Designing an antibody Fv against an acyl carrier protein

The most distinctive residue at this site is a serine just after an aspartate, the motif where acyl carrier proteins attach their phosphopantetheine arm. Our target is an acyl carrier protein from Myxococcota, and the surface around this serine mixes acidic and hydrophobic side chains. All structures and changes in binding here are computed, not measured.

Target sequence: MTKEEIFEKIQSVLVDSFELDPSCVVPTAHLMDDLDLDSIDAIDLAVAIERETSLDISEEELRSLRIVQDAVDLIERRLAEA

Starting Fv: VH: QVQLVQSGAEVKKPGASVKVSCKASGYTSTDHRITWVRQAPGQGLEWMGWISPATGATNYAQRLQGRVTMTTDTSTSTAYMELRSLRSDDTAVYYCARGPDWVPDEDDEDNNPWGQGTLVTVSS VL: DIQMTQSPSSLSASVGDRVTITCRASQSIRYKLNWYQQKPGKAPKLLISAASILLSGVPSRFSGSGSGTDFTLTISSLQPDDFATYYCQQHQSIPRTFGQGTKLEIK

Backbone model:
């Protein structure tokens, strides 16, 4: 998958499952400060990523995410390792 | 242990400003937003807004927009809330509270502690 | 803004009673609901997050339930330390909003 395809999948999850405004979900958006997500949402995001990619995202990896692009980059890296 | 310690009580006249401080200790202050909440005497809780020390981002209740400024000084781990153009109905206890981390550490048993409160009295 | 309506506004009860307090949101907040306890002269204390997750150190007689718009805080067997004012608070959207509070008094 390309970075663009990964981003579109993450955006779809955030819009559909987290009920976020599509215009707010951009690569530079800060997960907490721009999208108003919290630790419950972090867990739900990890579950959604696993469902879409079969990647088992560790707590340490999840904690490292700050902006939407960080999630895209993590998924791209993990898919390349598989 | 995580602590938030606020500045002391203030008495102000209408039209003045007040700046309340909130000093954080026992954790990495840039990991958590600081939320400000006020409570008028005998009344419920009113959310005022938050500030992210990590990004400098702020979000204010629309009713207070234009009158409130929240800042942080990361070198002293202190958050500030300034309320301008004070009115008598701004008389309240002002609380700061630590917001949740994105993924909290398991050692963070005292999730989102509050400061002790700062009474601001606005009277003519 | 999402309005949070608590019921009842006040409640008198005896030690040992089962108490329920309800909180209704004007629109769906999923599970993004906190319950706070506040005693006179003190800052609020978080009891329950995400509608049902009991914070460490909070007695197991407290429980929370609900999702969407309707939420309940339950105290299964009231103790003297539980007489306080209880607030719900949503964190689904900005601005965050609190219910008006429920004062729980000794009968």
């Amino acid at each position: 998958m390309t970075k663009e395809e990964i981003f579109e999948k993450i955006q779809s999850v955030l819009v559909d499952s987290f009920e976020l405004d599509p215009s707010c979900v951009v690569p530079t958006a800060h997960l907490m400060d721009d999208l108003d997500l919290d630790s419950i949402d972090a867990i739900d995001l990890a579950v959604a990523i696993e469902r879409e990619t079969s990647l088992d995202i560790s707590e340490e990896e999840l904690r490292s995410l700050r902006i939407v692009q960080d999630a895209v980059d993590l998924i791209e890296r993990r898919l390349a390792e598989a | 242990q995580v602590q938030l310690v606020q500045s002391g009580a203030e008495v102000k006249k209408p039209g003045a400003s007040v700046k309340v401080s909130c000093k954080a200790s026992g954790y990495t202050s840039t990991d958590h937003r600081i939320t400000w909440v006020r409570q008028a005497p005998g009344q419920g809780l009113e959310w005022m807004g938050w500030i992210s020390p990590a990004t400098g981002a702020t979000n204010y209740a629309q009713r207070l927009q234009g009158r409130v400024t929240m800042t942080t000084d990361t070198s002293t781990s202190t958050a500030y809330m300034e309320l301008r153009s004070l009115r008598s109905d701004d008389t309240a206890v002002y609380y700061c509270a630590r917001g949740p981390d994105w993924v909290p550490d398991e050692d963070d048993e005292d999730n989102n502690p509050w400061g002790q409160g700062t009474l601001v009295t606005v009277s003519s | 803004d999402i309005q949070m309506t608590q019921s009842p506004s006040s409640l008198s009860a005896s030690v040992g009673d089962r108490v329920t307090i309800t909180c209704r949101a004007s629109q769906s907040i999923r599970y993004k609901l906190n319950w706070y306890q506040q005693k006179p002269g003190k800052a609020p204390k978080l009891l329950i997050s995400a509608a049902s997750i009991l914070l460490s150190g909070v007695p197991s007689r407290f429980s929370g339930s609900g999702s969407g718009t309707d939420f309940t805080l339950t105290i299964s067997s009231l103790q003297p330390d539980d007489f306080a004012t209880y607030y719900c608070q949503q964190h689904q959207s900005i601005p965050r909003t609190f219910g008006q509070g429920t004062k729980l008094e000794i009968k």

HC and LC mark the binder's heavy and light chains, each numbered sequentially. Every variant is made from the parent sequence, the best design so far, and compared with it.

In the starting model, HC R33 forms salt bridges with target D33 and D36, LC R96 with target D36, and LC K32 with target D38 and D41. CDR-H2 surrounds target D33, while HC W102 in CDR-H3 lies against a patch that includes target L31, M32, L37 and A42.

We begin with LC I94Y; relative to the parent sequence, predicted binding deteriorates. The CDR-L3 isoleucine rests against target D36, which tyrosine only grazes. The HC T55 hydrogen bond to target D33 and the LC R30 salt bridge to target D41 also disappear, suggesting that the larger ring disturbs the wider fit. Isoleucine stays.

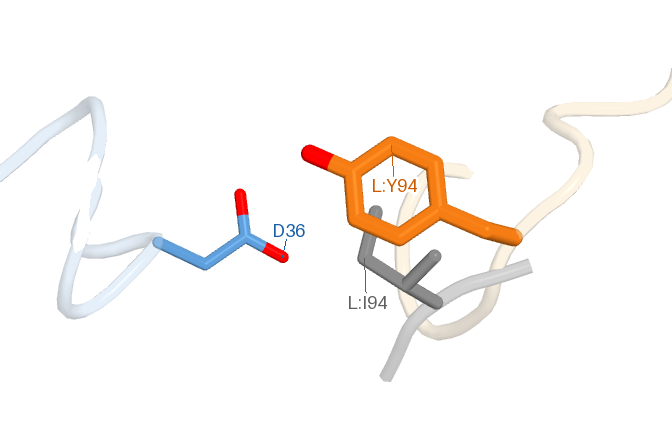
LC I94Y beside target D36, with the old side chain gray, the new one orange and the target blue. The close-ups each come from a single predicted structure, whose polar contacts are dashed; the description keeps to bonds found in a majority of the models.

After HC R33K/V103I, predicted binding falls sharply. In the parent sequence, HC R33 holds target D33, D36 and the M32 backbone, while HC V103 meets target E59, L62 and R63. The variant cannot be placed reliably, so its contacts are unknown. Lysine may be unable to match arginine's spread of hydrogen bonds, but either edit could be responsible. Neither is kept.

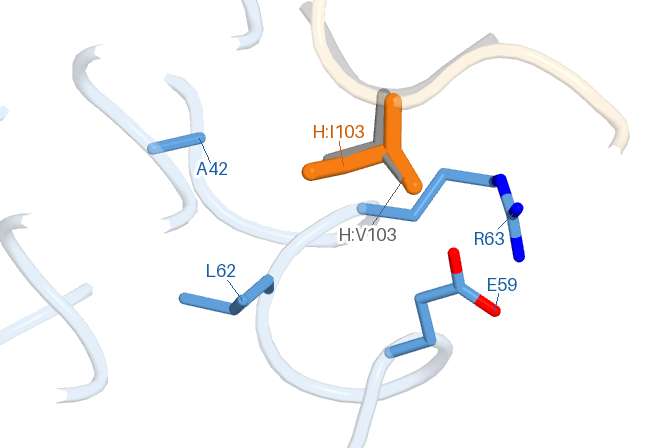
HC V103I with target A42, E59, L62 and R63.

Versus the parent sequence, LC K32H/I94K is predicted to bind far worse, and is dropped. No dependable arrangement of the complex emerges. Histidine, usually neutral, is probably a poor substitute for the lysine bridging target D38 and D41, although the isoleucine against target D36 is replaced at the same time.

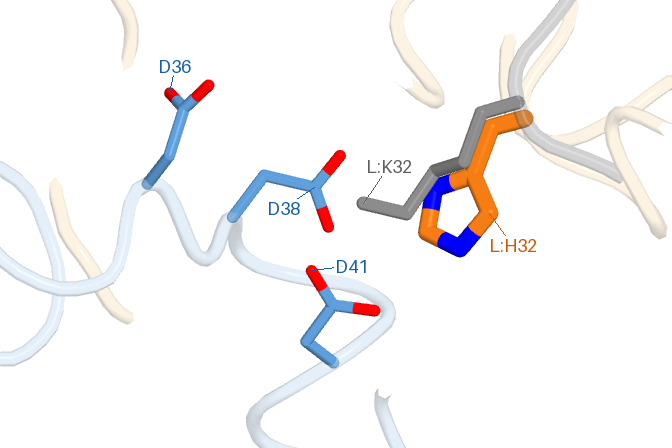
LC K32H with target D36, D38 and D41.

Spanning CDR-H2 and CDR-H3, HC W50Y/P100I weakens modelled binding. The tryptophan leans on target D33, whereas tyrosine merely brushes target D36. HC position 100 trades a faint contact with target M32 for one with S39. Despite new packing elsewhere, HC W102 loses target D38 and R63, perhaps because removing proline reshapes its loop. Both edits are discarded.

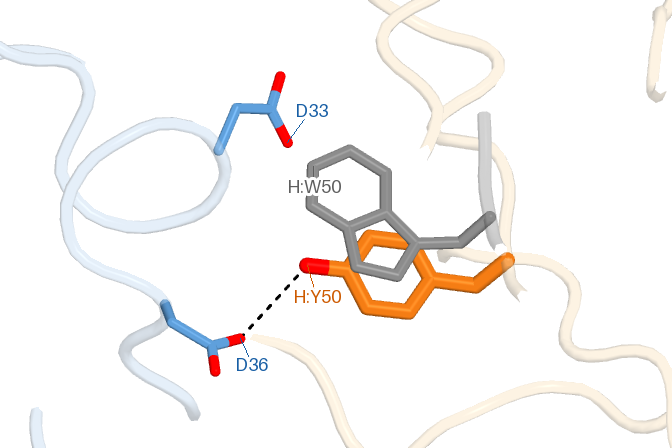
HC W50Y with target D33 and D36.

All told, the HC E106P variant is expected to bind more weakly. This CDR-H3 glutamate has no persistent target contact, and proline hardly reaches target R63. The HC P104 backbone gains a hydrogen bond to target R63, while LC I94 loses its packing against target D36. Proline may constrain the loop unfavorably, and glutamate is retained.

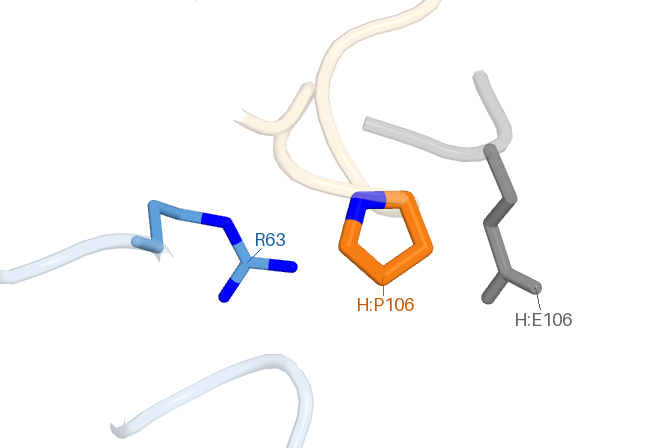
HC E106P with target R63.

For HC D105I, predicted binding stays about level with the parent sequence. A salt bridge from CDR-H3 to target R63 gives way to a glancing contact. The ion pair apparently contributes little overall, as can happen when water competes for both charges. The edit is not adopted.

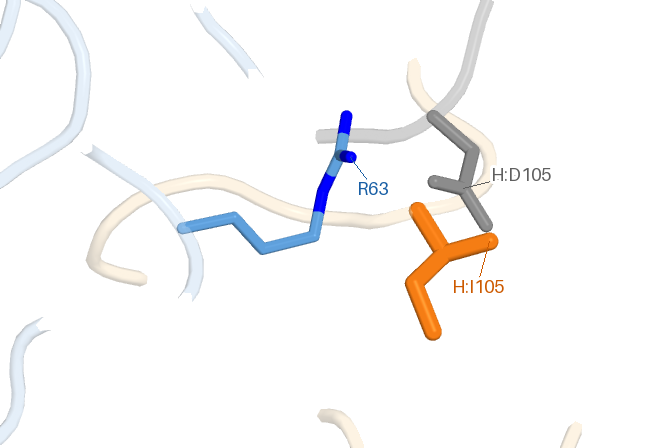
HC D105I with target R63.

After HC D31N/LC H91R, computed binding improves. In CDR-H1, the aspartate has no lasting contact, while asparagine lightly touches target M32 and R66. In CDR-L3, histidine's hydrogen bond to target D38 becomes a slight arginine contact with target D36 and D38. LC R30 also gains packing against target F18 and E19. Both edits make the binder more positive, which plausibly suits this acidic surface, and both enter the parent sequence.

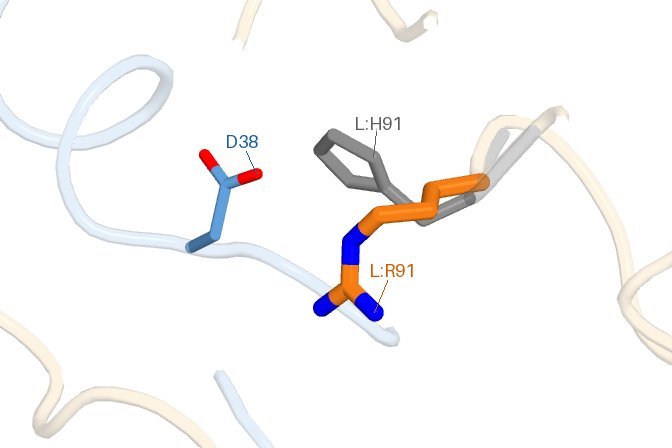
LC H91R with target D38.

Versus this parent sequence, HC S52Y is predicted to bind much worse. The small CDR-H2 serine hydrogen-bonds to target D33, and the tyrosine variant has no trustworthy bound structure. Tyrosine keeps a hydroxyl but carries it on a long, rigid side chain that probably does not fit. Serine stays.

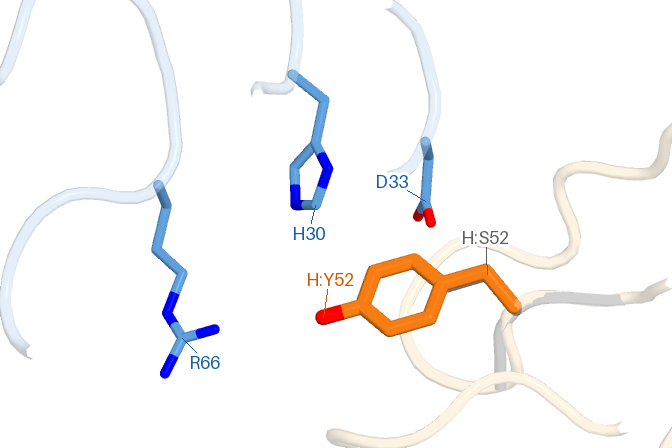
HC S52Y, laid onto the earlier design's pose, with target H30, D33 and R66.

Made in the two CDR3 loops, HC E109G/LC R91A leaves predicted binding much as it is. HC position 109 has no stable contact with either residue. The alanine still skims target D36 but no longer D38, and HC N31 settles against target R66. LC R91 thus seems dispensable, although removing opposite charges together could hide offsetting effects. The parent sequence stands.

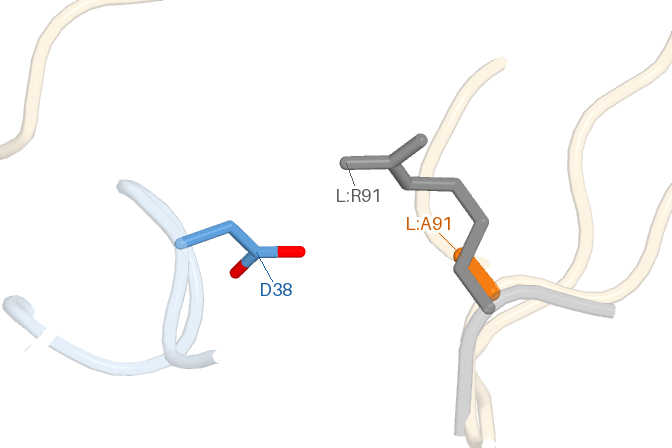
LC R91A with target D38.

All told, the HC V103I/LC R96Y variant binds far more weakly in the prediction. Isoleucine keeps valine's contacts and adds target S39 and A42, while tyrosine reduces the salt bridge with target D36 to a hydrogen bond. HC W102 also loses contact with target L45 and the L65 backbone. Lost charge is a likely cause, but crowding by isoleucine, present in both variants that alter HC V103, remains possible. Neither edit is kept.

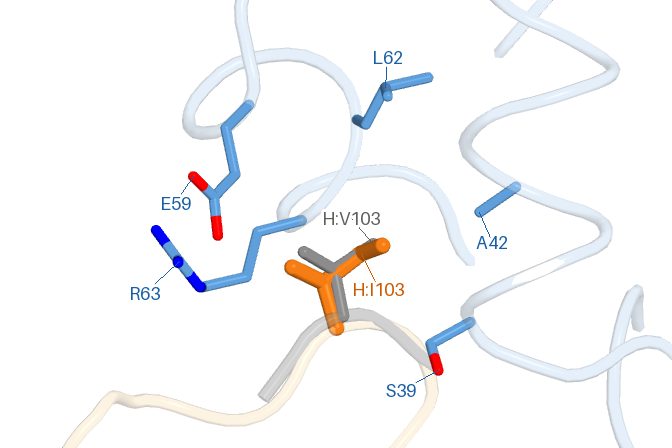
HC V103I with target S39, A42, E59, L62 and R63.

For HC A57K, predicted binding improves on the parent sequence. The CDR-H2 alanine sits against target D33. Lysine preserves that contact and extends to target D34, packing against it and forming a salt bridge. Reaching this additional carboxylate probably explains the gain, and the edit is carried forward.

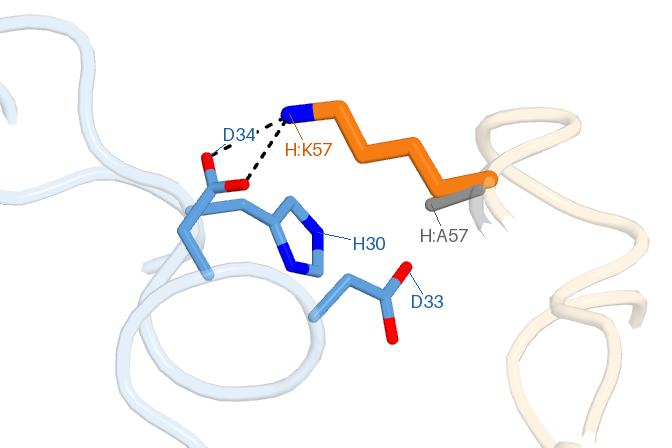
HC A57K with target H30, D33 and D34.

After LC Y31W, modelled binding remains comparable. Either CDR-L1 ring lies against target I40, but only tyrosine hydrogen-bonds to target D41. That bond may be worth little, or the larger ring may compensate for it. Tyrosine is retained.

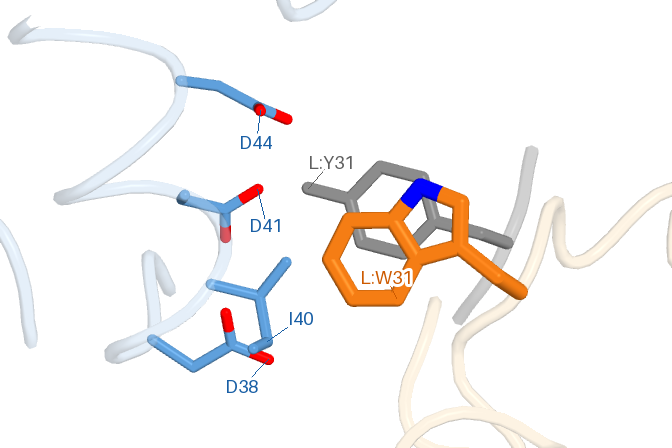
LC Y31W with target D38, I40, D41 and D44.

Versus the parent sequence, HC N31T/LC Y31F is expected to bind worse. Threonine gives up asparagine's packing against target R66, and the HC D101 salt bridge to that arginine goes too. Phenylalanine holds neither target I40 nor D41. With contacts lost on both chains, we cannot apportion the cost, and both edits are dropped.

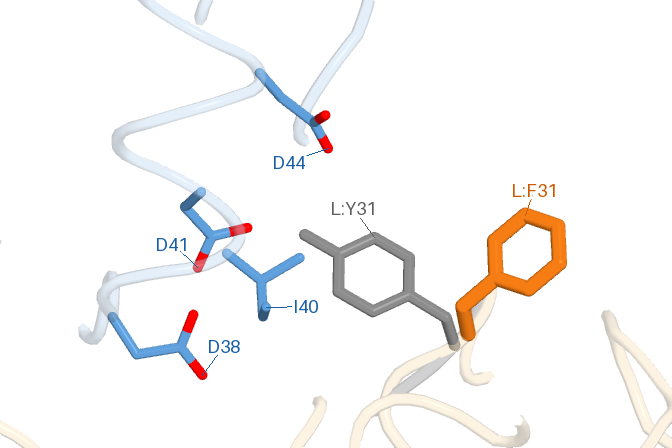
LC Y31F with target D38, I40, D41 and D44.

Spanning CDR-L1 and CDR-L3, LC R30S/R96N weakens predicted binding. LC R30 lies against target F18 and E19 and pairs with target D41, while LC R96 pairs with target D36. Neither short, neutral replacement keeps a steady contact. New backbone hydrogen bonds on the heavy-chain side apparently cannot make up for the lost reach and charge. Both arginines stay.

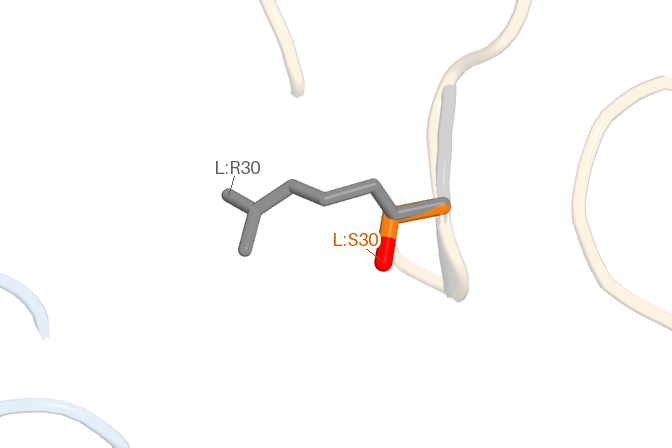
LC R30S, with the old binder laid onto the new pose and no target residue near enough to draw.

All told, the HC N31M variant is predicted to bind more weakly. Methionine loses the contact with target R66, and the HC D101 salt bridge to it again disappears, as does the HC W102 hydrogen bond to the target L65 backbone. Together with the threonine variant, this suggests that asparagine helps organize the contacts around target R66. It remains in place.

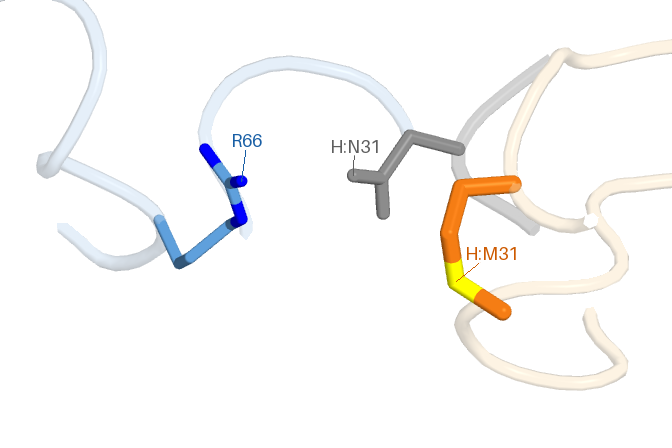
HC N31M with target R66.

For HC G99D/LC Q92L, computed binding improves relative to the parent sequence. Neither residue at HC position 99 engages the target steadily. The CDR-L3 glutamine grazes target F18, E19 and D36, and leucine only D36. HC R33 gains packing against target M32, but HC K57 and HC W102 shed some contacts. These changes do not explain the gain. Both edits are kept.

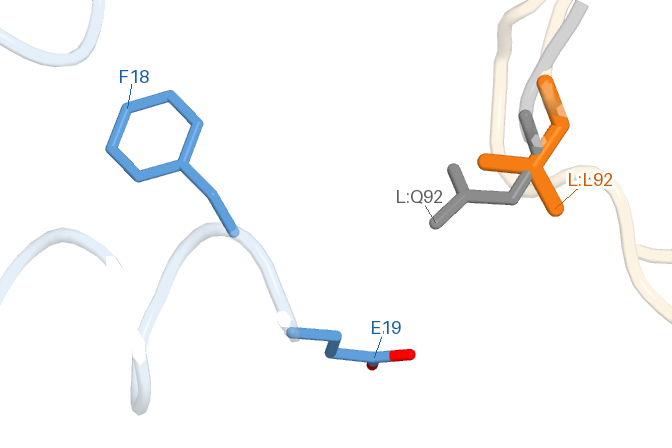
LC Q92L with target F18 and E19.

The best design overall therefore carries HC D31N/A57K/G99D and LC H91R/Q92L. It is predicted to bind far better than the start, and its interface is modelled with confidence.

Final Fv: VH: QVQLVQSGAEVKKPGASVKVSCKASGYTSTNHRITWVRQAPGQGLEWMGWISPATGKTNYAQRLQGRVTMTTDTSTSTAYMELRSLRSDDTAVYYCARDPDWVPDEDDEDNNPWGQGTLVTVSS VL: DIQMTQSPSSLSASVGDRVTITCRASQSIRYKLNWYQQKPGKAPKLLISAASILLSGVPSRFSGSGSGTDFTLTISSLQPDDFATYYCQQRLSIPRTFGQGTKLEIK

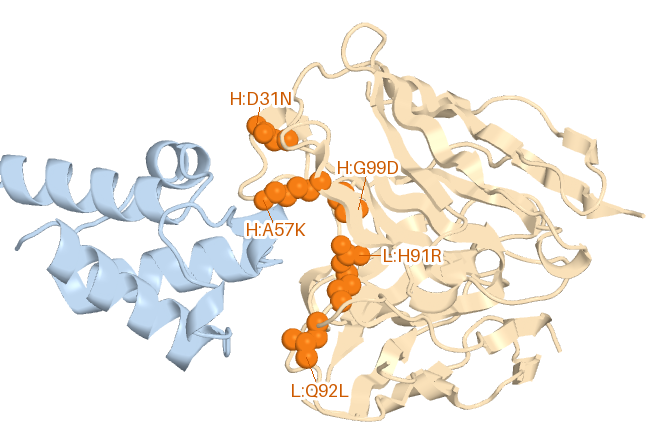
The final complex, with the target pale blue, the binder pale orange and side chains that differ from the start as orange spheres.

The predictions favor long, positive side chains that reach the target's aspartates: HC R33 for target D33 and D36, HC K57 for target D34, LC R96 for target D36, and LC K32 for target D38 and D41. Around target D33 they favor a small hydroxyl at HC S52 beside the broad ring of HC W50, and at target R66 the amide of HC N31 with the carboxylate of HC D101. The large aromatic HC W102, never itself varied, covers the hydrophobic patch alongside the compact HC V103.

Substitutions appear to be tolerated at HC D105 and LC R91, as is tryptophan at LC Y31. The predictions argue against tyrosine at HC S52 or LC I94, proline at HC E106 and methionine at HC N31. With the caution that paired edits require, they also argue against enlarging HC V103, and against shortening or neutralizing the basic side chains that meet the target's aspartates.